# Nanobody mutations at a helical face of a Caenorhabditis ankyrin-repeat protein

An isoleucine near the end of the target sequence lay at the hub of the binding site, surrounded by nanobody framework and CDR3 side chains. The target was an ANK_REP_REGION domain-containing protein from Caenorhabditis, possibly a single domain of it. All structures and outcomes here were computational predictions, not laboratory measurements.

Target sequence: MPAAAEEKATAMLLQCIENGRVDILCSILSQMKNKADFHEQVDVICCSEGTLLHIAVTLDSTDTVSALLANGVNACVQNNEGKTAFQCCKSDAVRNAFVQEVLRAITMSK

Starting nanobody (VHH): QVKLEESGGGLVQAGGSLRLSCAASGRDFSELYFGWFRQTPGKERELVAAILAGDGYAHYADSVKGRFTISRDNAKSTVYLQMNSLKPEDTAVYYCAAVNLEYGLRYWGPGTQVTVSS

Folding the sequences together gives this model.
């Protein structure tokens, strides 16, 4: 059951990302944050592009990238080519989404 | 653990130039994301420029675009802010900040004063 549940959660998150359903993505992520295996589910290499964050970047989706980063996904995971999601960015808009999260992380109170 | 120290501040006439340095000690300099911020008395700290890890992508506040350049030198573990065409409005304490996004660890320098006289 745990392996099937993990694959199902990752597949659901991927579908949200591919369909641009950031509202549903955020709802699912917020429900998952309390679980001990959150990062094992959201930071896994799940396709040829890499992690969910790599896919969001490949789709050039600023809203999705911002949602994933704001919900604590690991931006330092490297794909099979040795690249982080940031290194795969195609547009300044998506790079700026990373910049905004960096700025939030620097200025956020604890 | 990372420690940041700014230098290069001072008094300069309007239209002049100044280069700020942010020396970082500690490990993993190349994995850190850096920003320069500034603050005047009674106002909130505001972004001036940010430079990302990896390819060194730079982002600027609109008020400094074309006049300021952020850069990094991994060999010297130092981040720079080149400030050209300075205006009295640029007068502030300038702070260097860094973050490791994976762990949410942030670091601030003590700041350096820049004063631009008219």
């Amino acid at each position: 059951m745990p392996a099937a549940a993990e694959e199902k959660a990752t597949a659901m998150l991927l579908q949200c990302i591919e369909n641009g359903r950031v509202d549903i993505l955020c709802s699912i992520l917020s429900q998952m944050k309390n679980k001990a295996d959150f990062h094992e589910q959201v930071d896994v290499i799940c396709c040829s592009e890499g992690t969910l964050l790599h896919i969001a970047v490949t789709l050039d989706s600023t809203d999705t990238v911002s949602a994933l980063l704001a919900n604590g996904v690991n931006a330092c995971v490297q794909n099979n080519e040795g690249k982080t999601a940031f290194q795969c960015c195609k547009s300044d808009a998506v790079r700026n989404a990373f910049v905004q999260e960096v700025l939030r992380a620097i200025t956020m109170s604890k | 653990q990372v420690k940041l120290e700014e230098s290069g501040g001072g008094l300069v006439q309007a239209g002049g130039s100044l280069r700020l340095s942010c020396a970082a000690s500690g490990r993993d300099f190349s994995e850190l994301y850096f920003g320069w911020f500034r603050q005047t008395p009674g106002k909130e700290r505001e972004l001036v420029a940010a430079i990302l890890a990896g390819d060194g992508y730079a982002h600027y506040a609109d008020s400094v675009k074309g006049r300021f350049t952020i850069s990094r030198d991994n060999a010297k573990s130092t981040v720079y802010l080149q400030m050209n065409s300075l205006k009295p409005e640029d007068t502030a304490v300038y702070y260097c900040a860094a973050v490791n996004l994976e762990y949410g660890l942030r670091y601030w320098g003590p700041g350096t004063q820049v004063t631009v006289s008219s």

Residues were numbered sequentially along each chain, without an antibody scheme. The hub, target Ile106, met binder Phe37, Val99, Arg106 and Trp108. Each round mutated the best design so far, called the template, and was compared with it.

## The Ile106 helix and its flanks

In round 1, mutating binder alanine 98 to tryptophan and arginine 106 to methionine was expected to weaken the complex greatly. In CDR3, Ala98 had grazed target Ile106, while Arg106 had lain against Ile106 and Met108 and hydrogen-bonded to the Met108 backbone. The variant could not be placed reliably. Methionine cannot donate that bond, and tryptophan may have been too bulky.

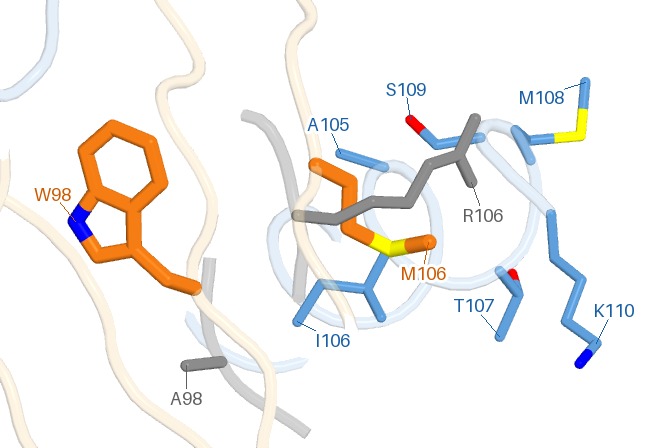
Arginine 106 to methionine and alanine 98 to tryptophan near target Ile106 and Met108, with old side chains gray, new ones orange and target residues blue. In every panel, a dashed line is a polar contact in that particular model; the description keeps to bonds found in a majority of the models.

In round 2, the binder was altered from tyrosine 33 to arginine and arginine 106 to lysine, and its predicted grip loosened sharply. Tyr33, in CDR1, had rested on target Val102. No dependable pose emerged. Lysine keeps arginine's charge but lacks its flat, hydrogen-bonding guanidinium group, though the new charge at position 33 could equally have been responsible.

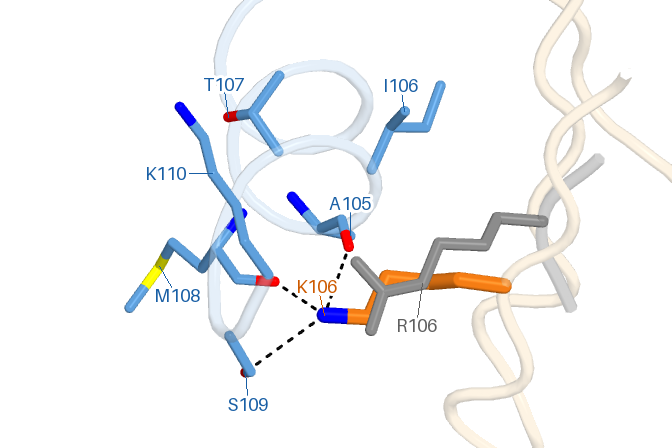
Arginine 106 to lysine beside target Ala105, Ile106 and Met108.

For round 3, the model estimated that binder aspartate 55 to phenylalanine with leucine 101 to tryptophan diminished binding. Asp55 in CDR2 had contacted target Phe86, and Leu101 in CDR3 had contacted Val102. The new arrangement was uncertain, but two larger aromatic side chains may have crowded the interface.

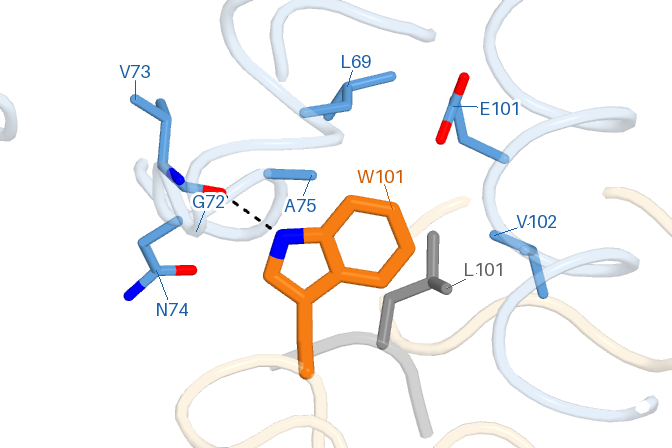
Leucine 101 to tryptophan near target Leu69, Val73 and Val102.

Round 4 gave the binder leucine 52 to valine and arginine 106 to glutamate, and the result was a large predicted loss of binding. With no convincing pose, the causes could only be inferred. Valine shortened a CDR2 side chain that had reached target Phe86, and glutamate could not donate a hydrogen bond to the Met108 backbone.

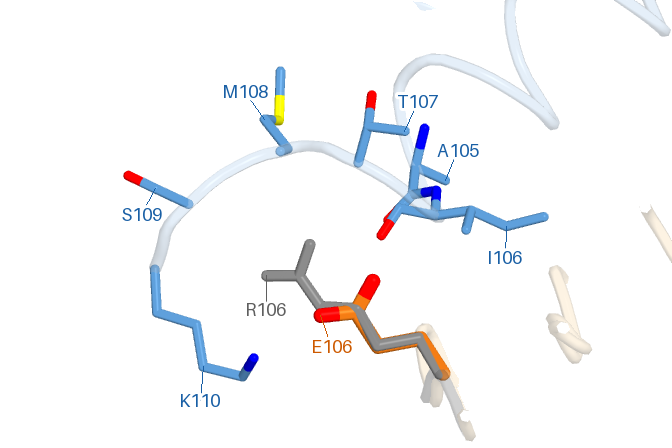
Arginine 106 to glutamate near target Ile106 and Met108, with the variant laid onto the earlier design's pose.

The round 5 variant, carrying binder leucine 52 to valine and valine 99 to isoleucine, had far lower predicted affinity than the template. Leu52 had touched target Phe86, and Val99 had sat against Ala105 and Ile106. Neither replacement could be located with confidence. Both were hydrophobic, so side-chain shape appeared to matter as well as polarity.

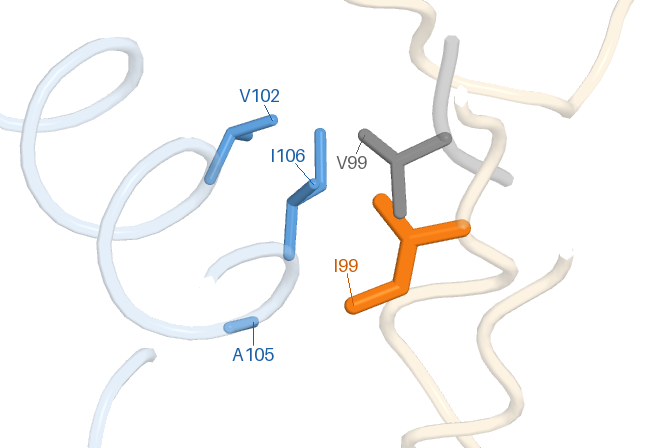
Valine 99 to isoleucine beside target Val102, Ala105 and Ile106.

Round 6 tried binder tyrosine 33 to asparagine and arginine 106 to tyrosine, and modelled binding dropped steeply. The pose was unresolved. Asparagine offered no ring to cover target Val102, and a rigid tyrosine may have been unable to follow arginine's path along Ile106 to the Met108 backbone.

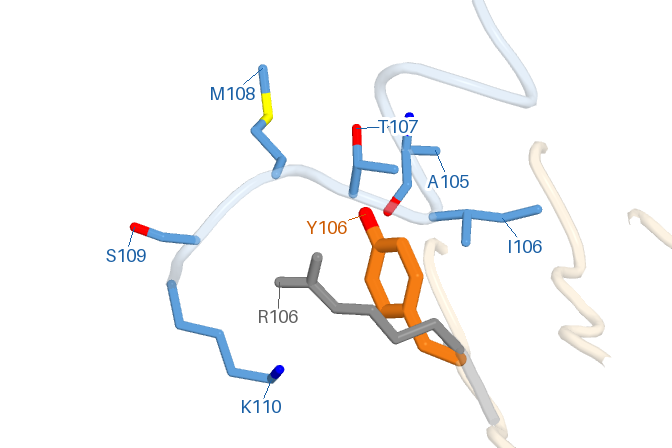
Arginine 106 to tyrosine near target Ile106 and Met108, with the variant superimposed on the earlier design's pose.

## The Phe86 patch and the CDR3 contacts

In round 7, binder tyrosine 57 to leucine and glutamate 102 to lysine were together expected to weaken the complex. Tyr57 in CDR2 had spanned target Phe86, Arg95 and Val99, while Glu102 in CDR3 had hydrogen-bonded to Asn74. No trustworthy pose was found, so loss of the broad ring could not be separated from the charge reversal.

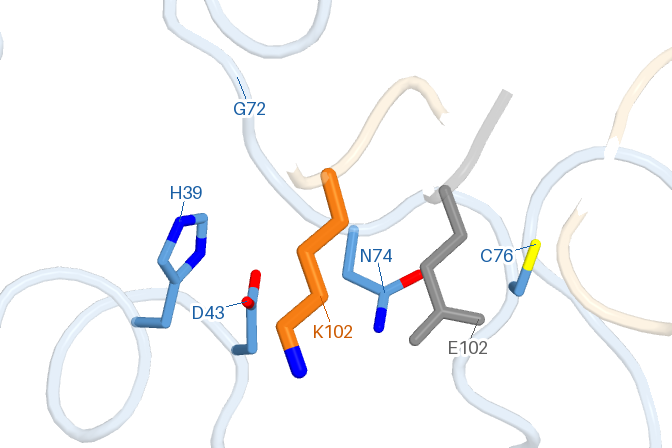
Glutamate 102 to lysine near target His39, Asp43 and Asn74.

Round 8 altered binder leucine 52 to tyrosine and leucine 101 to threonine, and the computed grip became much looser. The leucines had met target Phe86 and Val102, respectively, whereas their replacements had no well-defined placement. Tyrosine may have overfilled its space, and threonine offered less nonpolar surface to Val102.

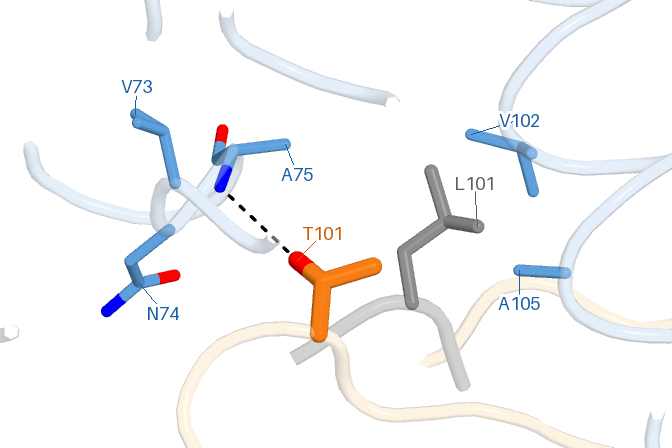
Leucine 101 to threonine near target Val73, Val102 and Ala105.

In round 9, binder aspartate 55 to asparagine with valine 99 to threonine was estimated to reduce binding. Both mutations roughly preserved shape, yet the binding mode became uncertain. Asparagine removed a charge beside target Phe86, and threonine put a hydroxyl where a methyl had been, plausibly a poor match for nonpolar Ala105 and Ile106.

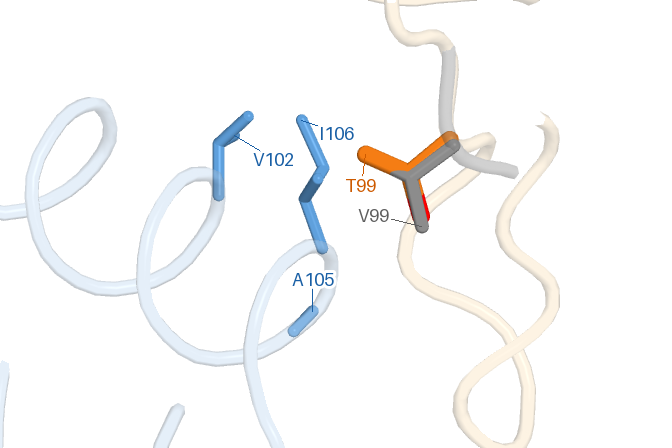
Valine 99 to threonine near target Ala105 and Ile106, with the variant laid onto the earlier design's pose.

When the binder took on aspartate 55 to phenylalanine and arginine 106 to aspartate in round 10, a severe loss of binding was predicted. No reliable pose showed whether the new ring met target Phe86. Phe55 had fared less badly in round 3, suggesting that a short acid in place of Arg106, beside target Ile106 and Met108, cost more than Trp101 had.

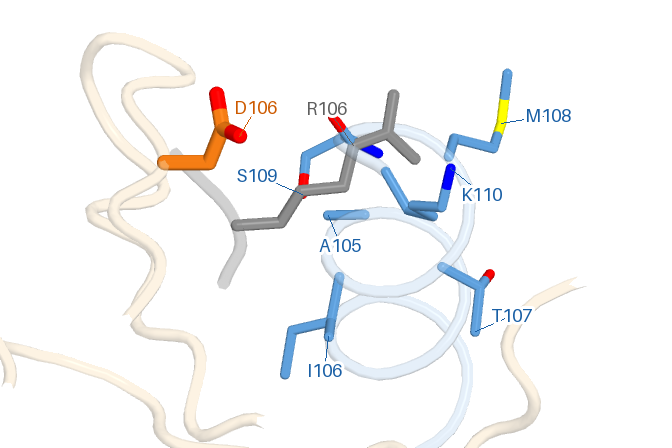
Arginine 106 to aspartate beside target Ala105, Ile106 and Met108.

The round 11 variant, with binder alanine 53 to glycine and valine 99 to isoleucine, had lower predicted affinity than the template. Position 53 in CDR2 made no persistent target contact in either form. Ile99 kept valine's contacts with target Ala105 and Ile106, and binder Leu52 newly reached Val102, so the contacts did not explain the decline. The larger loss in round 5, which shared Ile99, hinted that shortening Leu52 had been costly.

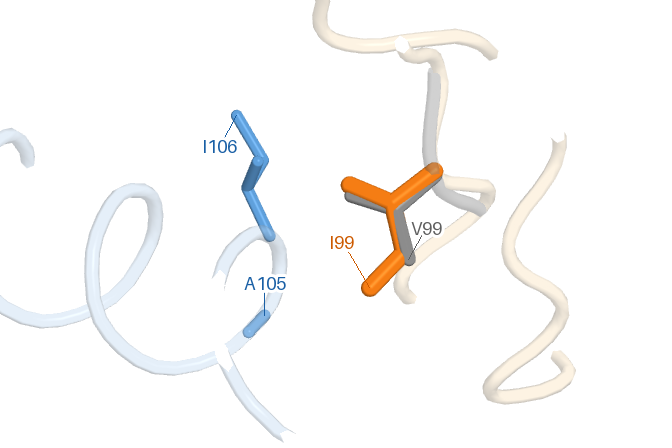
Valine 99 to isoleucine beside target Ala105 and Ile106, with the old binder laid onto the new pose.

Round 12 tested binder tyrosine 57 to aspartate and alanine 98 to tryptophan, and binding fell heavily in the model. The variant had no credible pose. Aspartate might in principle have paired with target Arg95, but it lacked the ring that had covered Phe86 and Val99. Tryptophan again added bulk beside Ile106.

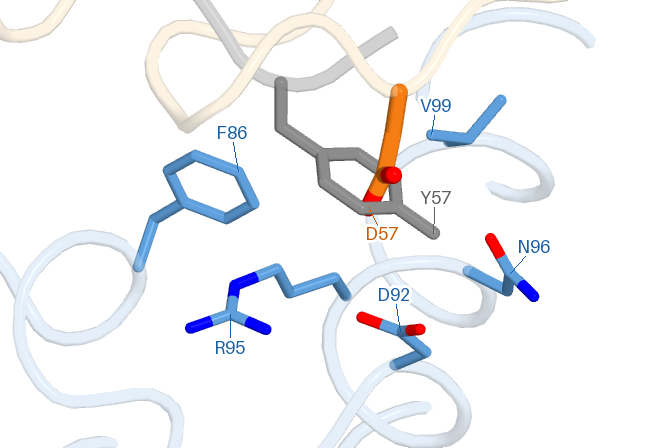
Tyrosine 57 to aspartate near target Phe86, Arg95 and Val99.

In round 13, binder aspartate 55 to serine and glutamate 102 to arginine were expected to strengthen the complex. Ser55 only brushed target Phe86 and Gln87, where Asp55 had pressed on Phe86. Arg102 gave up glutamate's hydrogen bond to Asn74 but stayed against that residue and extended to His39. Its reach and positive charge may have suited a region containing target Asp43, although neither mutation was tested alone. This variant became the template.

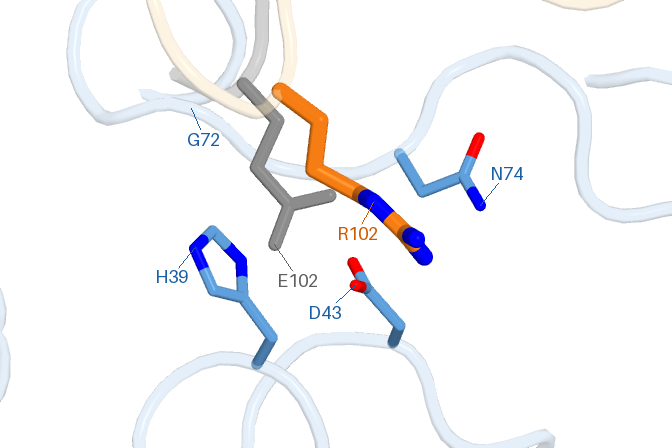
Glutamate 102 to arginine near target His39, Asp43 and Asn74, with the old binder superimposed on the new pose.

## Around Val102 and the rim of the site

Round 14 changed binder serine 30 to glutamate and glycine 35 to glutamate, greatly loosening the predicted grip relative to the new template. These CDR1 residues had lightly touched target Cys76 and Ile106, respectively. The variant could not be positioned with confidence. Glu35 may have forced bulk and charge into a tight nonpolar space.

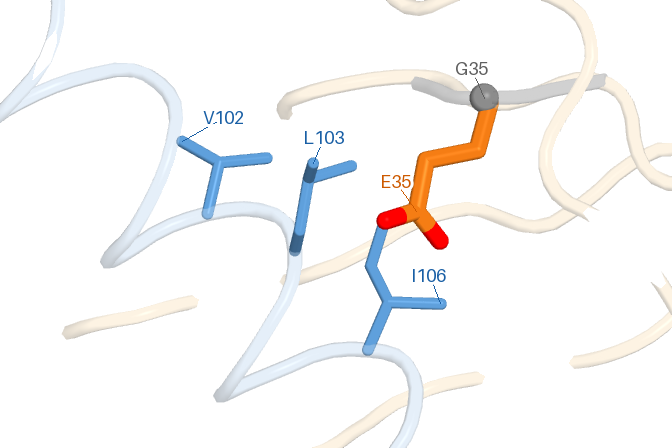
Glycine 35 to glutamate near target Val102, Leu103 and Ile106, with the variant laid onto the earlier design's pose.

For round 15, the model estimated that binder leucine 101 to isoleucine with arginine 106 to tyrosine sharply diminished binding. No firm pose resulted. Isoleucine changed only the branching of the side chain that had met target Val102. Removing arginine's packing and backbone hydrogen bond at Met108 seemed the likelier cause, since every variant lacking it had fared very poorly.

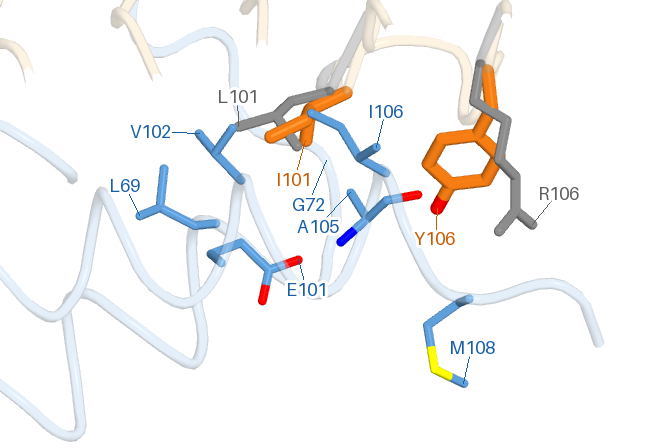
Arginine 106 to tyrosine and leucine 101 to isoleucine near target Val102, Ile106 and Met108, with the variant overlaid on the earlier design's pose.

In round 16, the binder took on serine 55 to threonine and arginine 102 to isoleucine, with a predicted loss of binding. Thr55 sat more firmly on target Phe86 and Gln87 than serine had, and Ile102 retained contact with His39 and Asn74. Packing alone therefore did not explain the result, but losing the positive charge near target Asp43 may have contributed.

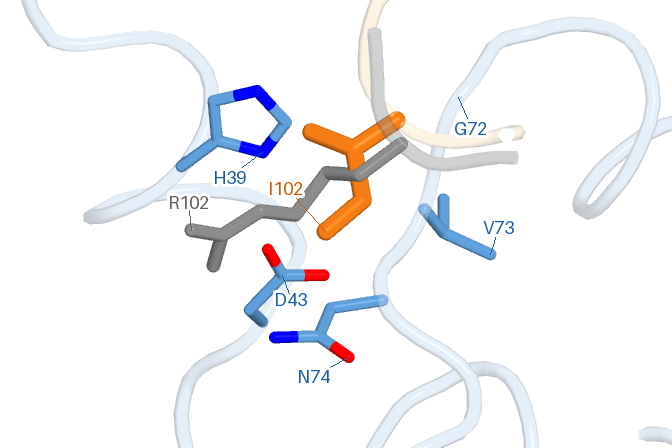
Arginine 102 to isoleucine near target His39, Asp43 and Asn74.

The round 17 variant, with binder aspartate 28 to glycine and tyrosine 33 to histidine, had far higher predicted affinity than the template. Position 28 had no lasting target contact before or after. His33 rested on target Val102 as tyrosine had, and binder Tyr103 gained contact with His39. A smaller ring or a more flexible CDR1 may have let the loops settle better, but the two effects could not be separated. Both mutations were kept.

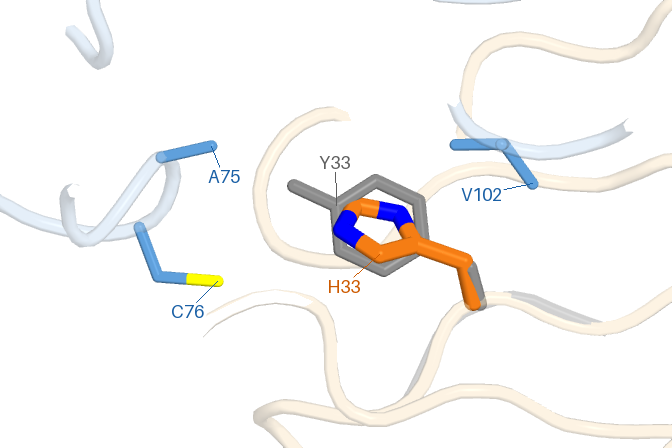
Tyrosine 33 to histidine near target Ala75, Cys76 and Val102.

## The assembled interface

The round 17 design was the best overall, with much stronger predicted binding than the start and a moderately confident interface. It carried Gly28, His33, Ser55 and Arg102.

Final nanobody: QVKLEESGGGLVQAGGSLRLSCAASGRGFSELHFGWFRQTPGKERELVAAILAGSGYAHYADSVKGRFTISRDNAKSTVYLQMNSLKPEDTAVYYCAAVNLRYGLRYWGPGTQVTVSS

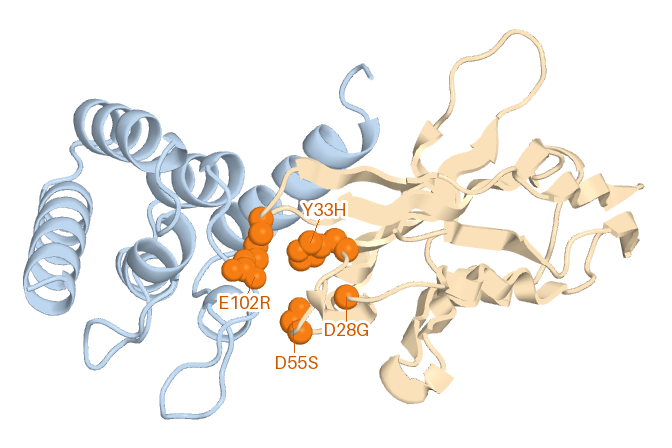
The whole final complex, with the target pale blue, the binder pale orange and side chains that differ from the start as orange spheres.

Because mutations always came in pairs, preferences at single positions remained inferences. The predictions favored nonpolar cover for the target's helical face: binder Phe37, Val99 and Trp108 around Ile106, Leu47 on Leu103, and Leu52 and Leu101 with a compact His33 ring on Val102. Target Phe86 was best served by binder Leu52, aromatic Tyr57 and a small Ser55, with Tyr57 and His59 also covering target Val99.

An arginine was favored at each end of this surface. In the final model, binder Arg102 formed a salt bridge with target Asp43 and lay against Asn74 and His39, the latter shared with binder Tyr103. Binder Arg106 packed on target Ile106 and Met108, its backbone hydrogen bond now going to Ala105. The predictions argued against replacing Arg106, even with lysine, against adding bulk or charge at binder positions 35 and 98, and against reshaping Leu52, Tyr57, Val99 or Leu101.